The starting design is a helical minibinder of 65 residues that sits against the strands and adjoining loops of a glyoxalase from Hyphomicrobiales.

Target sequence: MIGYTSLGTADLSRAESFYDALLAEFGAKQVMHMDDFIVWAVENGGAAFSIHVPENGKEYSVGNGVMIALAASDQTQVNLVHEKALKLGGVDEGKPGFRAEAFYAAYFRDLDGNKLNVHCMVS

Starting sequence: SEKKRNARFLANIVVIIGFDRGLDTETIVEQVIKALSTFGLEKYLDGSNEDEMREILREFVEERQ

Modelled complex:
Amino acid sequence: MIGYTSLGTADLSRAESFYDALLAEFGAKQVMHMDDFIVWAVENGGAAFSIHVPENGKEYSVGNGVMIALAASDQTQVNLVHEKALKLGGVDEGKPGFRAEAFYAAYFRDLDGNKLNVHCMVS
Amino acid sequence: SEKKRNARFLANIVVIIGFDRGLDTETIVEQVIKALSTFGLEKYLDGSNEDEMREILREFVEERQ
């Protein structure tokens, strides 16, 4: 259903460093790198993740109400991704924990203020 | 094969993003090759040599325009 997502940044190089480290936890690698955008993907399917510099040099601002949800395989990966996001300078928006009976999630913002979660379903 | 399906899937994503970003056909072809090489998937592209492979990829891109 979703082919790729794209989030904006005021500083492509800074965002590159953040997402290279963060998305490596999912086995993702850069598959495109141009002057104004970068794309990460995993080998075996799923939506690609992208960051871009806003066109025409306009100042970037975070979209109110936008969140990207990263699917992890288990609670350990949820914890590790959240911890890594914070170590990379991200902002804590919700510590790892159950939000519903089978839904384990953690929330953070990247260095541009974009909101994300990392989650898994516990069986 | 699963690898060939993965290569086609990734190639299609790169083409779609390339169109969205306004890249020309030759740039998209190079980005497909680079993206597939990142995972060792370029060996699942058709073509008996580099020139033939690139021509096949060019047609792949043009079919989706």

All structures and binding effects described here are computed, not measured.

On binder helix 1, Ile17 lies among target Tyr4, Met32, Phe37 and Val39, while binder Leu10 and Val14 cover target Val31 and Met32. Around them, binder Asp20 hydrogen-bonds to target Tyr4, and binder Lys3 and Arg21 form salt bridges with target Glu43 and Asp36. On helix 2, Phe39 rests against target Lys29, Val31, Ala41, Val42 and Glu43. Each step modifies the parent sequence, meaning the best design so far.

## Step 1: L10S and L41I

L10S with L41I ranks lower and is not kept. Binder Ser10 gives up leucine's contact with target Val31 and only grazes Glu43, while binder Ile41 settles against that glutamate. The added packing probably cannot repay the loss of hydrophobic cover on the valine.

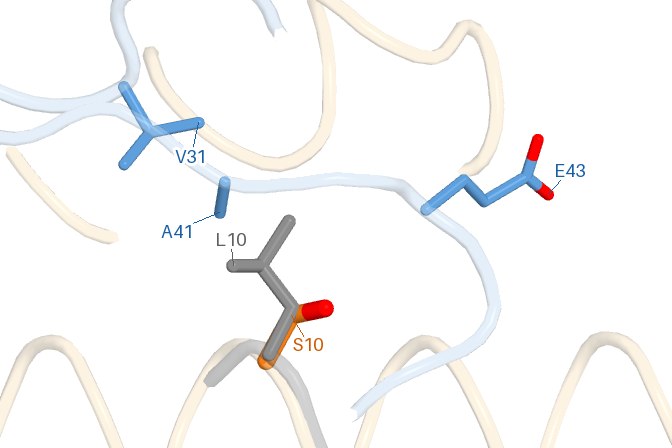
L10S is shown with the old side chain gray, the new one orange, and target Val31, Ala41 and Glu43 blue. The close-ups each come from a single predicted structure, whose polar contacts are dashed; the description keeps to bonds found in a majority of the models.

## Step 2: V14N, D20Y and L23Q

With V14N, D20Y and L23Q, predicted binding is greatly reduced. The variant cannot be placed reliably, so its contacts are unknown. Polar amides replace the groups covering target Met32 and Met34, and the carboxylate bonded to target Tyr4 disappears; any of these could contribute.

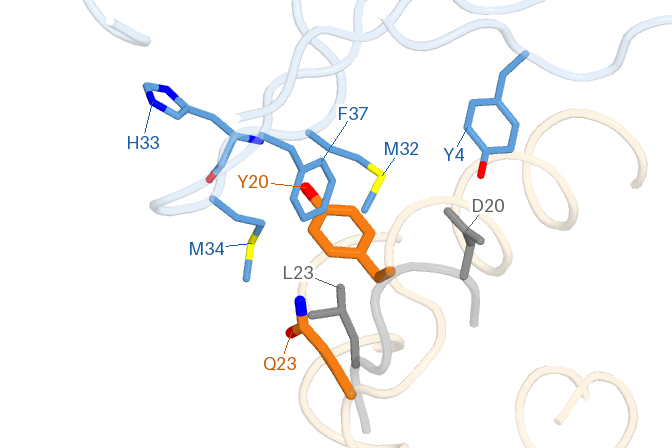
L23Q and D20Y are overlaid on the earlier design's pose, beside target Tyr4, Met32, Met34 and Phe37.

## Step 3: V14Y, R21S and F39W

V14Y, R21S and F39W together are predicted to be strongly deleterious, and no dependable binding mode emerges. Larger rings may crowd the sites at target Met32 and Val31, while serine cannot reproduce arginine's salt bridge to target Asp36.

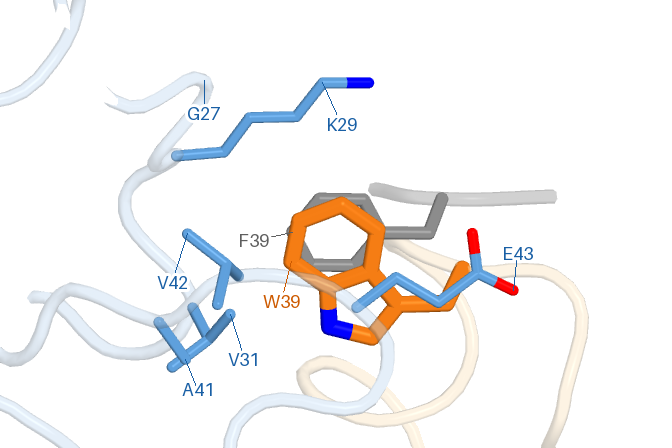
F39W appears with target Lys29, Val31, Ala41, Val42 and Glu43.

## Step 4: I13N, F39K and L41K

Predicted affinity decreases sharply with I13N, F39K and L41K, and the binder's placement becomes uncertain. In the parent sequence, Ile13 and Leu41 only brush the target, whereas Phe39 packs broadly. Exchanging that ring for a charge is the likeliest cause, though it is not tested alone.

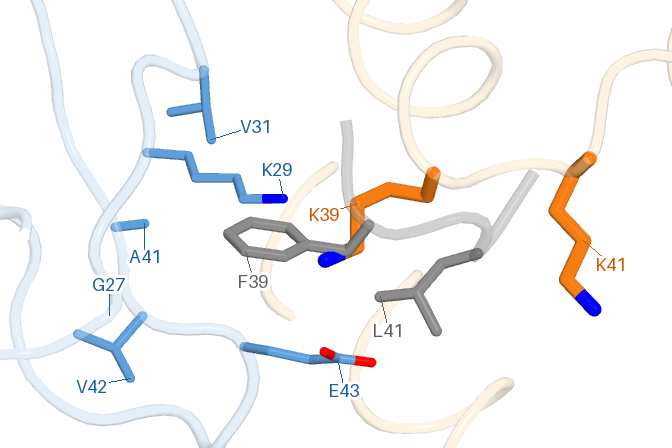
F39K and L41K are drawn near target Lys29, Val31 and Glu43.

## Step 5: D20F and R21I

The pair D20F and R21I is predicted to be harmful. Binder Phe20 loses the hydrogen bond to target Tyr4 and hardly reaches its ring. Binder Ile21 meets target Met34 and Phe37 but cannot pair with Asp36. Elsewhere, binder Ile13 gains target Ala48 and binder Leu23 leaves target Met34. The new hydrophobic contacts seem a poor trade for those lost.

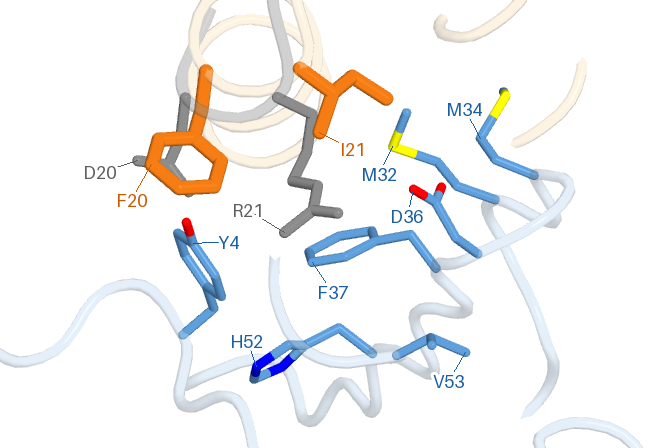
R21I and D20F are shown with target Tyr4, Met34, Asp36 and Phe37.

## Step 6: R21A and F39R

Combining R21A with F39R ranks far lower and yields no trustworthy pose. Alanine lacks the charge and reach that engage target Asp36 and Phe37. Binder Arg39 would put a positive charge near target Lys29, on a partly nonpolar patch that plausibly prefers phenylalanine.

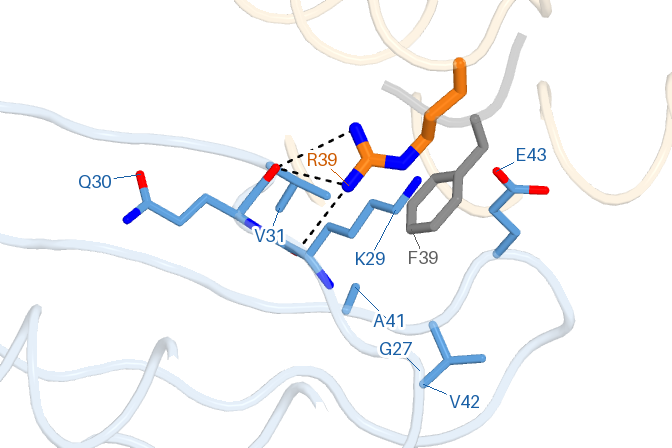
F39R is displayed alongside target Lys29, Val31, Ala41 and Glu43.

## Step 7: S37K, T38V and Y44E

Predicted binding is improved by S37K, T38V and Y44E, and all three enter the parent sequence. Binder Val38 lies against target Lys29 as threonine does, and may better suit the lysine's hydrocarbon stem. Binder positions 37 and 44 have no lasting target contact before or after, so the contacts do not show which replacement matters.

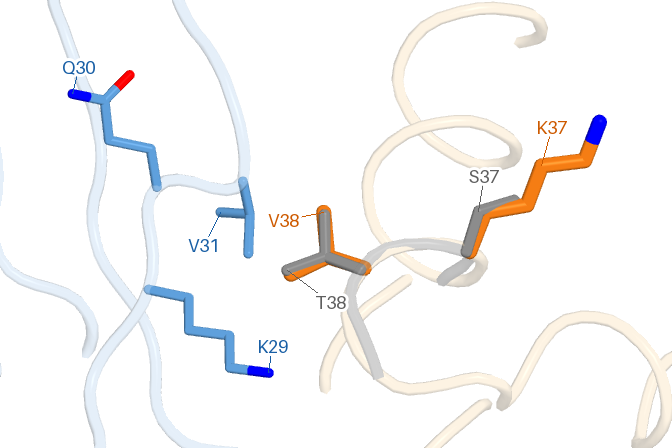
T38V and S37K appear with target Lys29, Gln30 and Val31.

## Step 8: L10P and I17Q

L10P with I17Q is predicted to be very harmful. Binder Pro10 loses target Val31 and probably distorts helix 1, and the salt bridge from binder Lys3 to target Glu43 also goes. Binder Gln17 hydrogen-bonds to target Ser50, but loses Phe37 and brings a polar amide into largely hydrophobic surroundings.

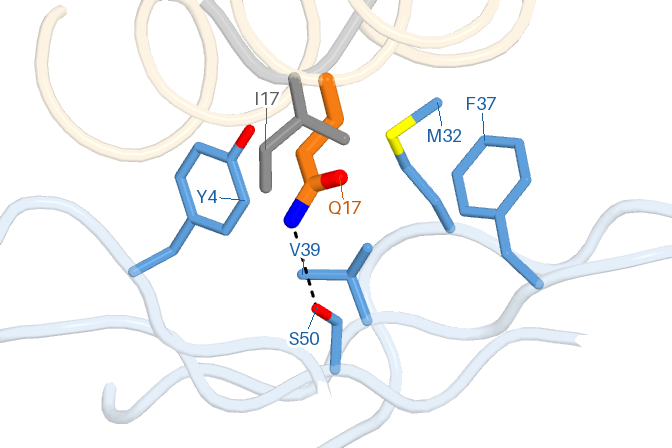
I17Q is shown among target Tyr4, Met32, Phe37, Val39 and Ser50.

## Step 9: I17F and D20A

With I17F and D20A, predicted affinity decreases. Binder Phe17 keeps isoleucine's partners and adds target Ser50, but binder Ala20 no longer engages target Tyr4. Farther away, target Glu43 gains packing from binder Leu41 but loses its salt bridge, and binder Phe39 leaves target Ala41. The missing hydrogen bond or a shift caused by the larger ring could be responsible.

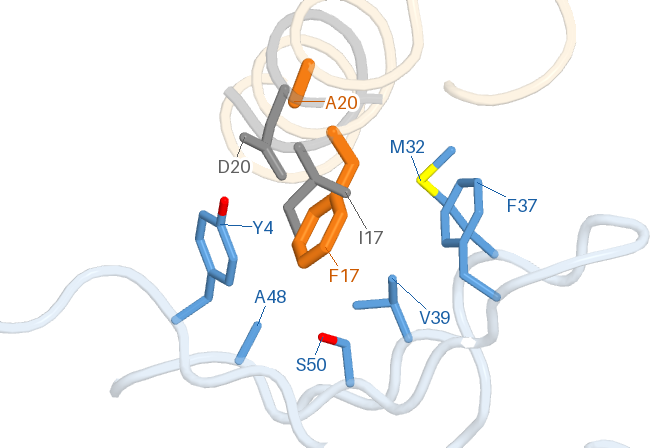
I17F and D20A are drawn with target Tyr4, Met32, Phe37, Val39 and Ser50.

## Step 10: I16Q and D51A

I16Q and D51A are jointly predicted to be beneficial and are carried forward. Binder position 16 skims target Tyr4 with either side chain, and position 51, on helix 4, stays out of the interface. Glutamine may suit an exposed rim and alanine may stabilize its helix, but the contacts offer no explanation.

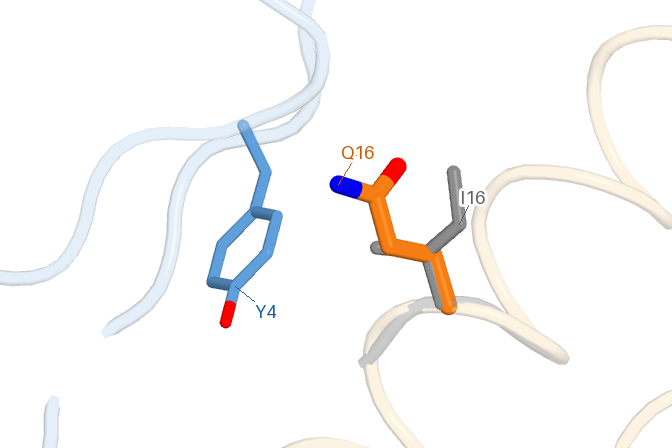
I16Q is shown beside target Tyr4.

## Step 11: I17Y and D20M

The variant carrying I17Y and D20M ranks lower. Binder Tyr17 retains the existing packing and adds a hydrogen bond to target Ser50, whereas binder Met20 loses both the bond to target Tyr4 and close packing with it. Binder Asn6 gains a bond to the backbone of target Glu43, and binder Phe39 slips off target Val31. As in step 9, extra bulk and the loss of aspartate cannot be separated.

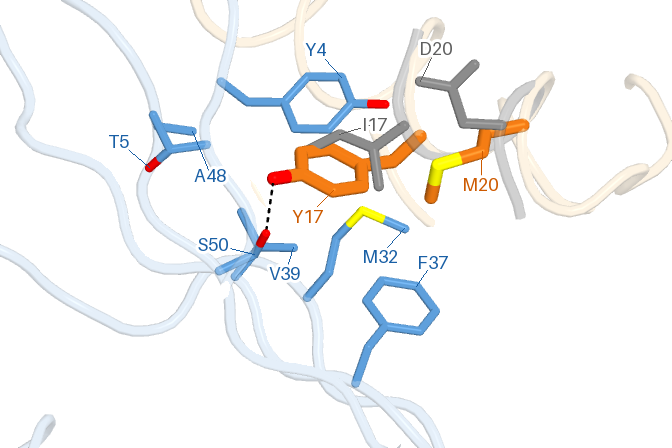
I17Y and D20M appear with target Tyr4, Met32, Phe37, Val39 and Ser50.

## Step 12: R21K and V38E

Predicted binding is reduced by R21K and V38E. Binder Arg21 engages target Asp36, Phe37 and His52 in the parent sequence, but lysine keeps only Phe37, suggesting that charge alone is insufficient. Binder Glu38 stays on target Lys29 and adds a backbone hydrogen bond. Helix 1 gains contacts with target Glu43, while binder Leu10, Ile17 and Phe39 lose target Val31, Phe37 and Val42, respectively.

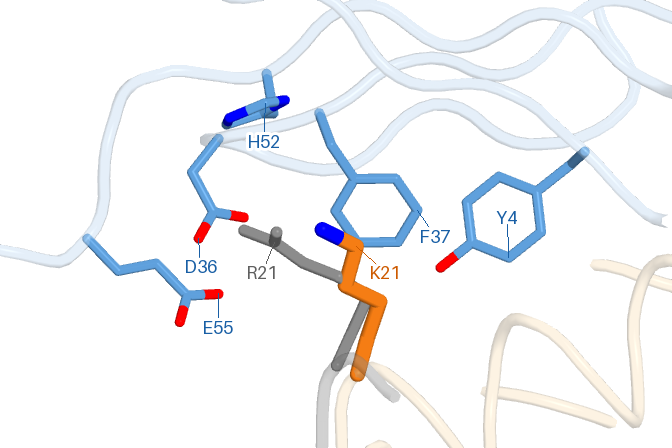
R21K is displayed with target Asp36, Phe37 and His52.

## Step 13: N6Y and I13M

N6Y with I13M is predicted to be neutral, and neither is adopted. Binder Tyr6 keeps target Asn44, adds packing with Glu43 and bonds to the Val42 backbone. Binder Met13 reaches target Ala48 more fully. These gains may be offset by lost packing of binder Phe9 and Asp20 against target Gly45 and Tyr4.

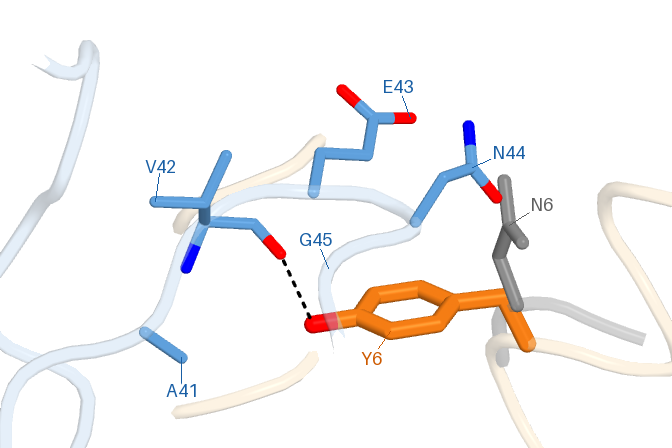
N6Y is shown near target Val42, Glu43 and Asn44.

## Step 14: V14Q, L23Y and F39Y

Together, V14Q, L23Y and F39Y are predicted to be deleterious. Binder Gln14 keeps target Met32 and bonds to the Val31 backbone, and binder Tyr23 now spans target Met32 and Met34. Binder Tyr39 bonds to the backbones of target Gly27, Lys29 and Ala41, but stops packing against Val31 and Ala41. Binder Leu10 also leaves target Val31, although target Glu43 gains contacts. Added hydrogen bonds, which must compete with water, apparently do not compensate for the lost nonpolar packing.

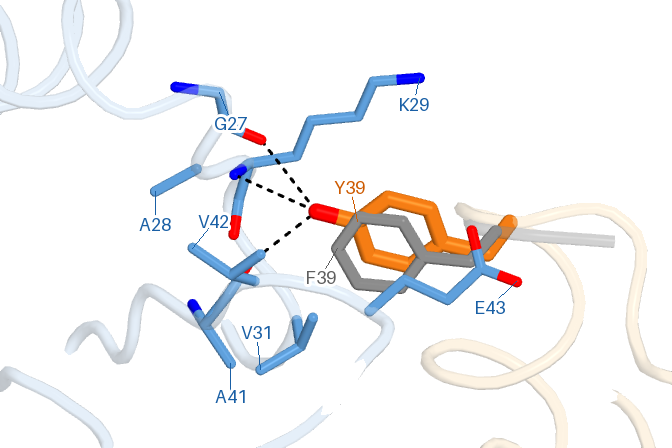
F39Y is drawn with target Gly27, Lys29, Val31 and Ala41.

## Step 15: I13T and G47A

Predicted affinity increases with I13T and G47A, which both join the parent sequence. Binder Thr13 still brushes target Gly3 and Ala48, though no longer Gly46, and binder position 47 remains a loop residue outside the interface. Binder Asp20 loses packing with target Tyr4 but keeps its hydrogen bond. The contacts leave the gain unexplained; a stiffer loop is one possibility.

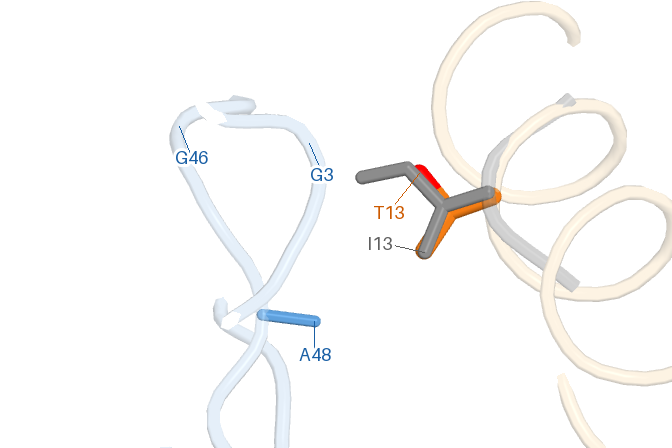
I13T appears beside target Gly3, Gly46 and Ala48.

## Step 16: D24S, E42D and D46G

D24S, E42D and D46G leave predicted binding essentially unchanged, so the parent sequence stands. These binder positions, in loops and helix 3, form no persistent target contact in either version. A contact between binder Arg21 and target His52 appears without evident benefit.

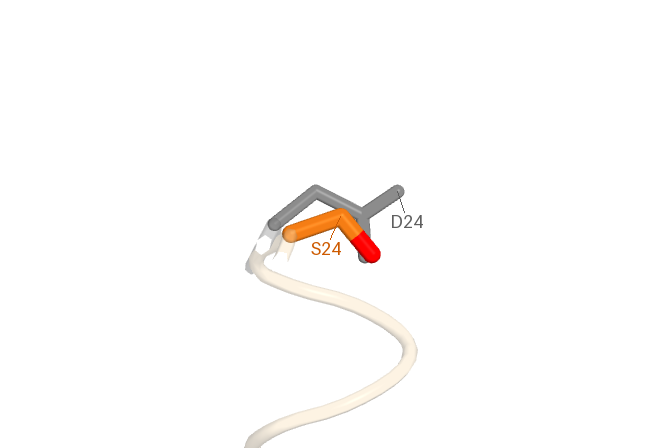
D24S is shown with no target residue near enough to draw.

## Step 17: V32A, E50D and E52S

The combination of V32A, E50D and E52S ranks lower and is dropped. None of these binder positions holds a target contact before or after, so the cause is probably indirect. Alanine may leave a gap within the binder, and aspartate and serine favor helices less than glutamate does.

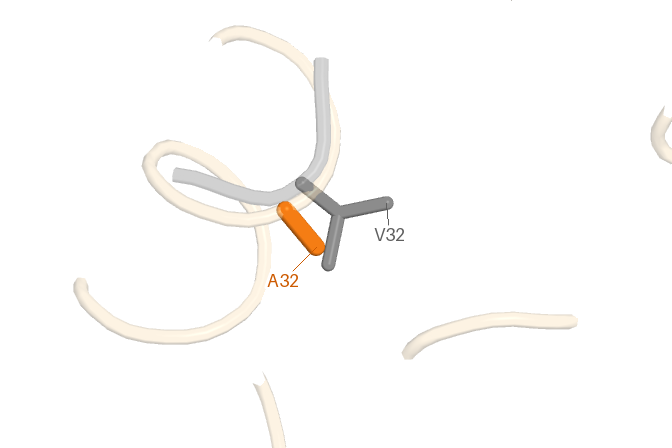
V32A is shown without target residues, as none lies close enough.

## The resulting design

The best design comes from step 15 and ranks far higher than the start. It carries I13T, I16Q, S37K, T38V, Y44E, G47A and D51A.

Final sequence: SEKKRNARFLANTVVQIGFDRGLDTETIVEQVIKALKVFGLEKELDASNEAEMREILREFVEERQ

Its confidently predicted interface largely preserves the original one. Binder Asn6 lies against target Glu43 and Asn44 and bonds to the Glu43 backbone. Binder Arg21 keeps target Phe37 without the Asp36 salt bridge, and binder Phe39 no longer rests on target Val31.

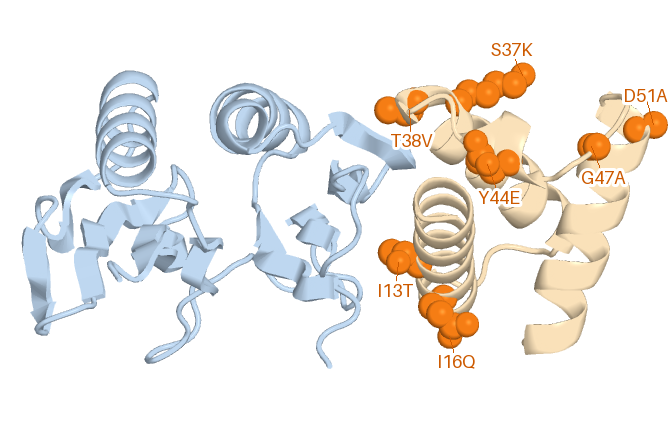
The whole final complex shows the target in pale blue and the binder in pale orange, with side chains that differ from the start as orange spheres.

The predictions favor a binder that covers the target's hydrophobic strands with well-fitted nonpolar side chains: Leu10 on target Val31, Val14 and Leu23 on target Met32 and Met34, Ile17 among target Tyr4, Met32, Phe37 and Val39, and Phe39 between target Lys29 and Glu43. At the edge, they favor binder Asp20 for its bond to target Tyr4 and binder Arg21 for its reach across target Phe37. These preferences are inferred, since every step combines replacements.

Variants with serine or proline at binder position 10, polar or aromatic residues at 14 or 17, or positive charges or larger rings at 39 all rank lower, even where they add hydrogen bonds. The predicted gains come from sets of replacements at the rim and outside the interface, with the central side chains left in place.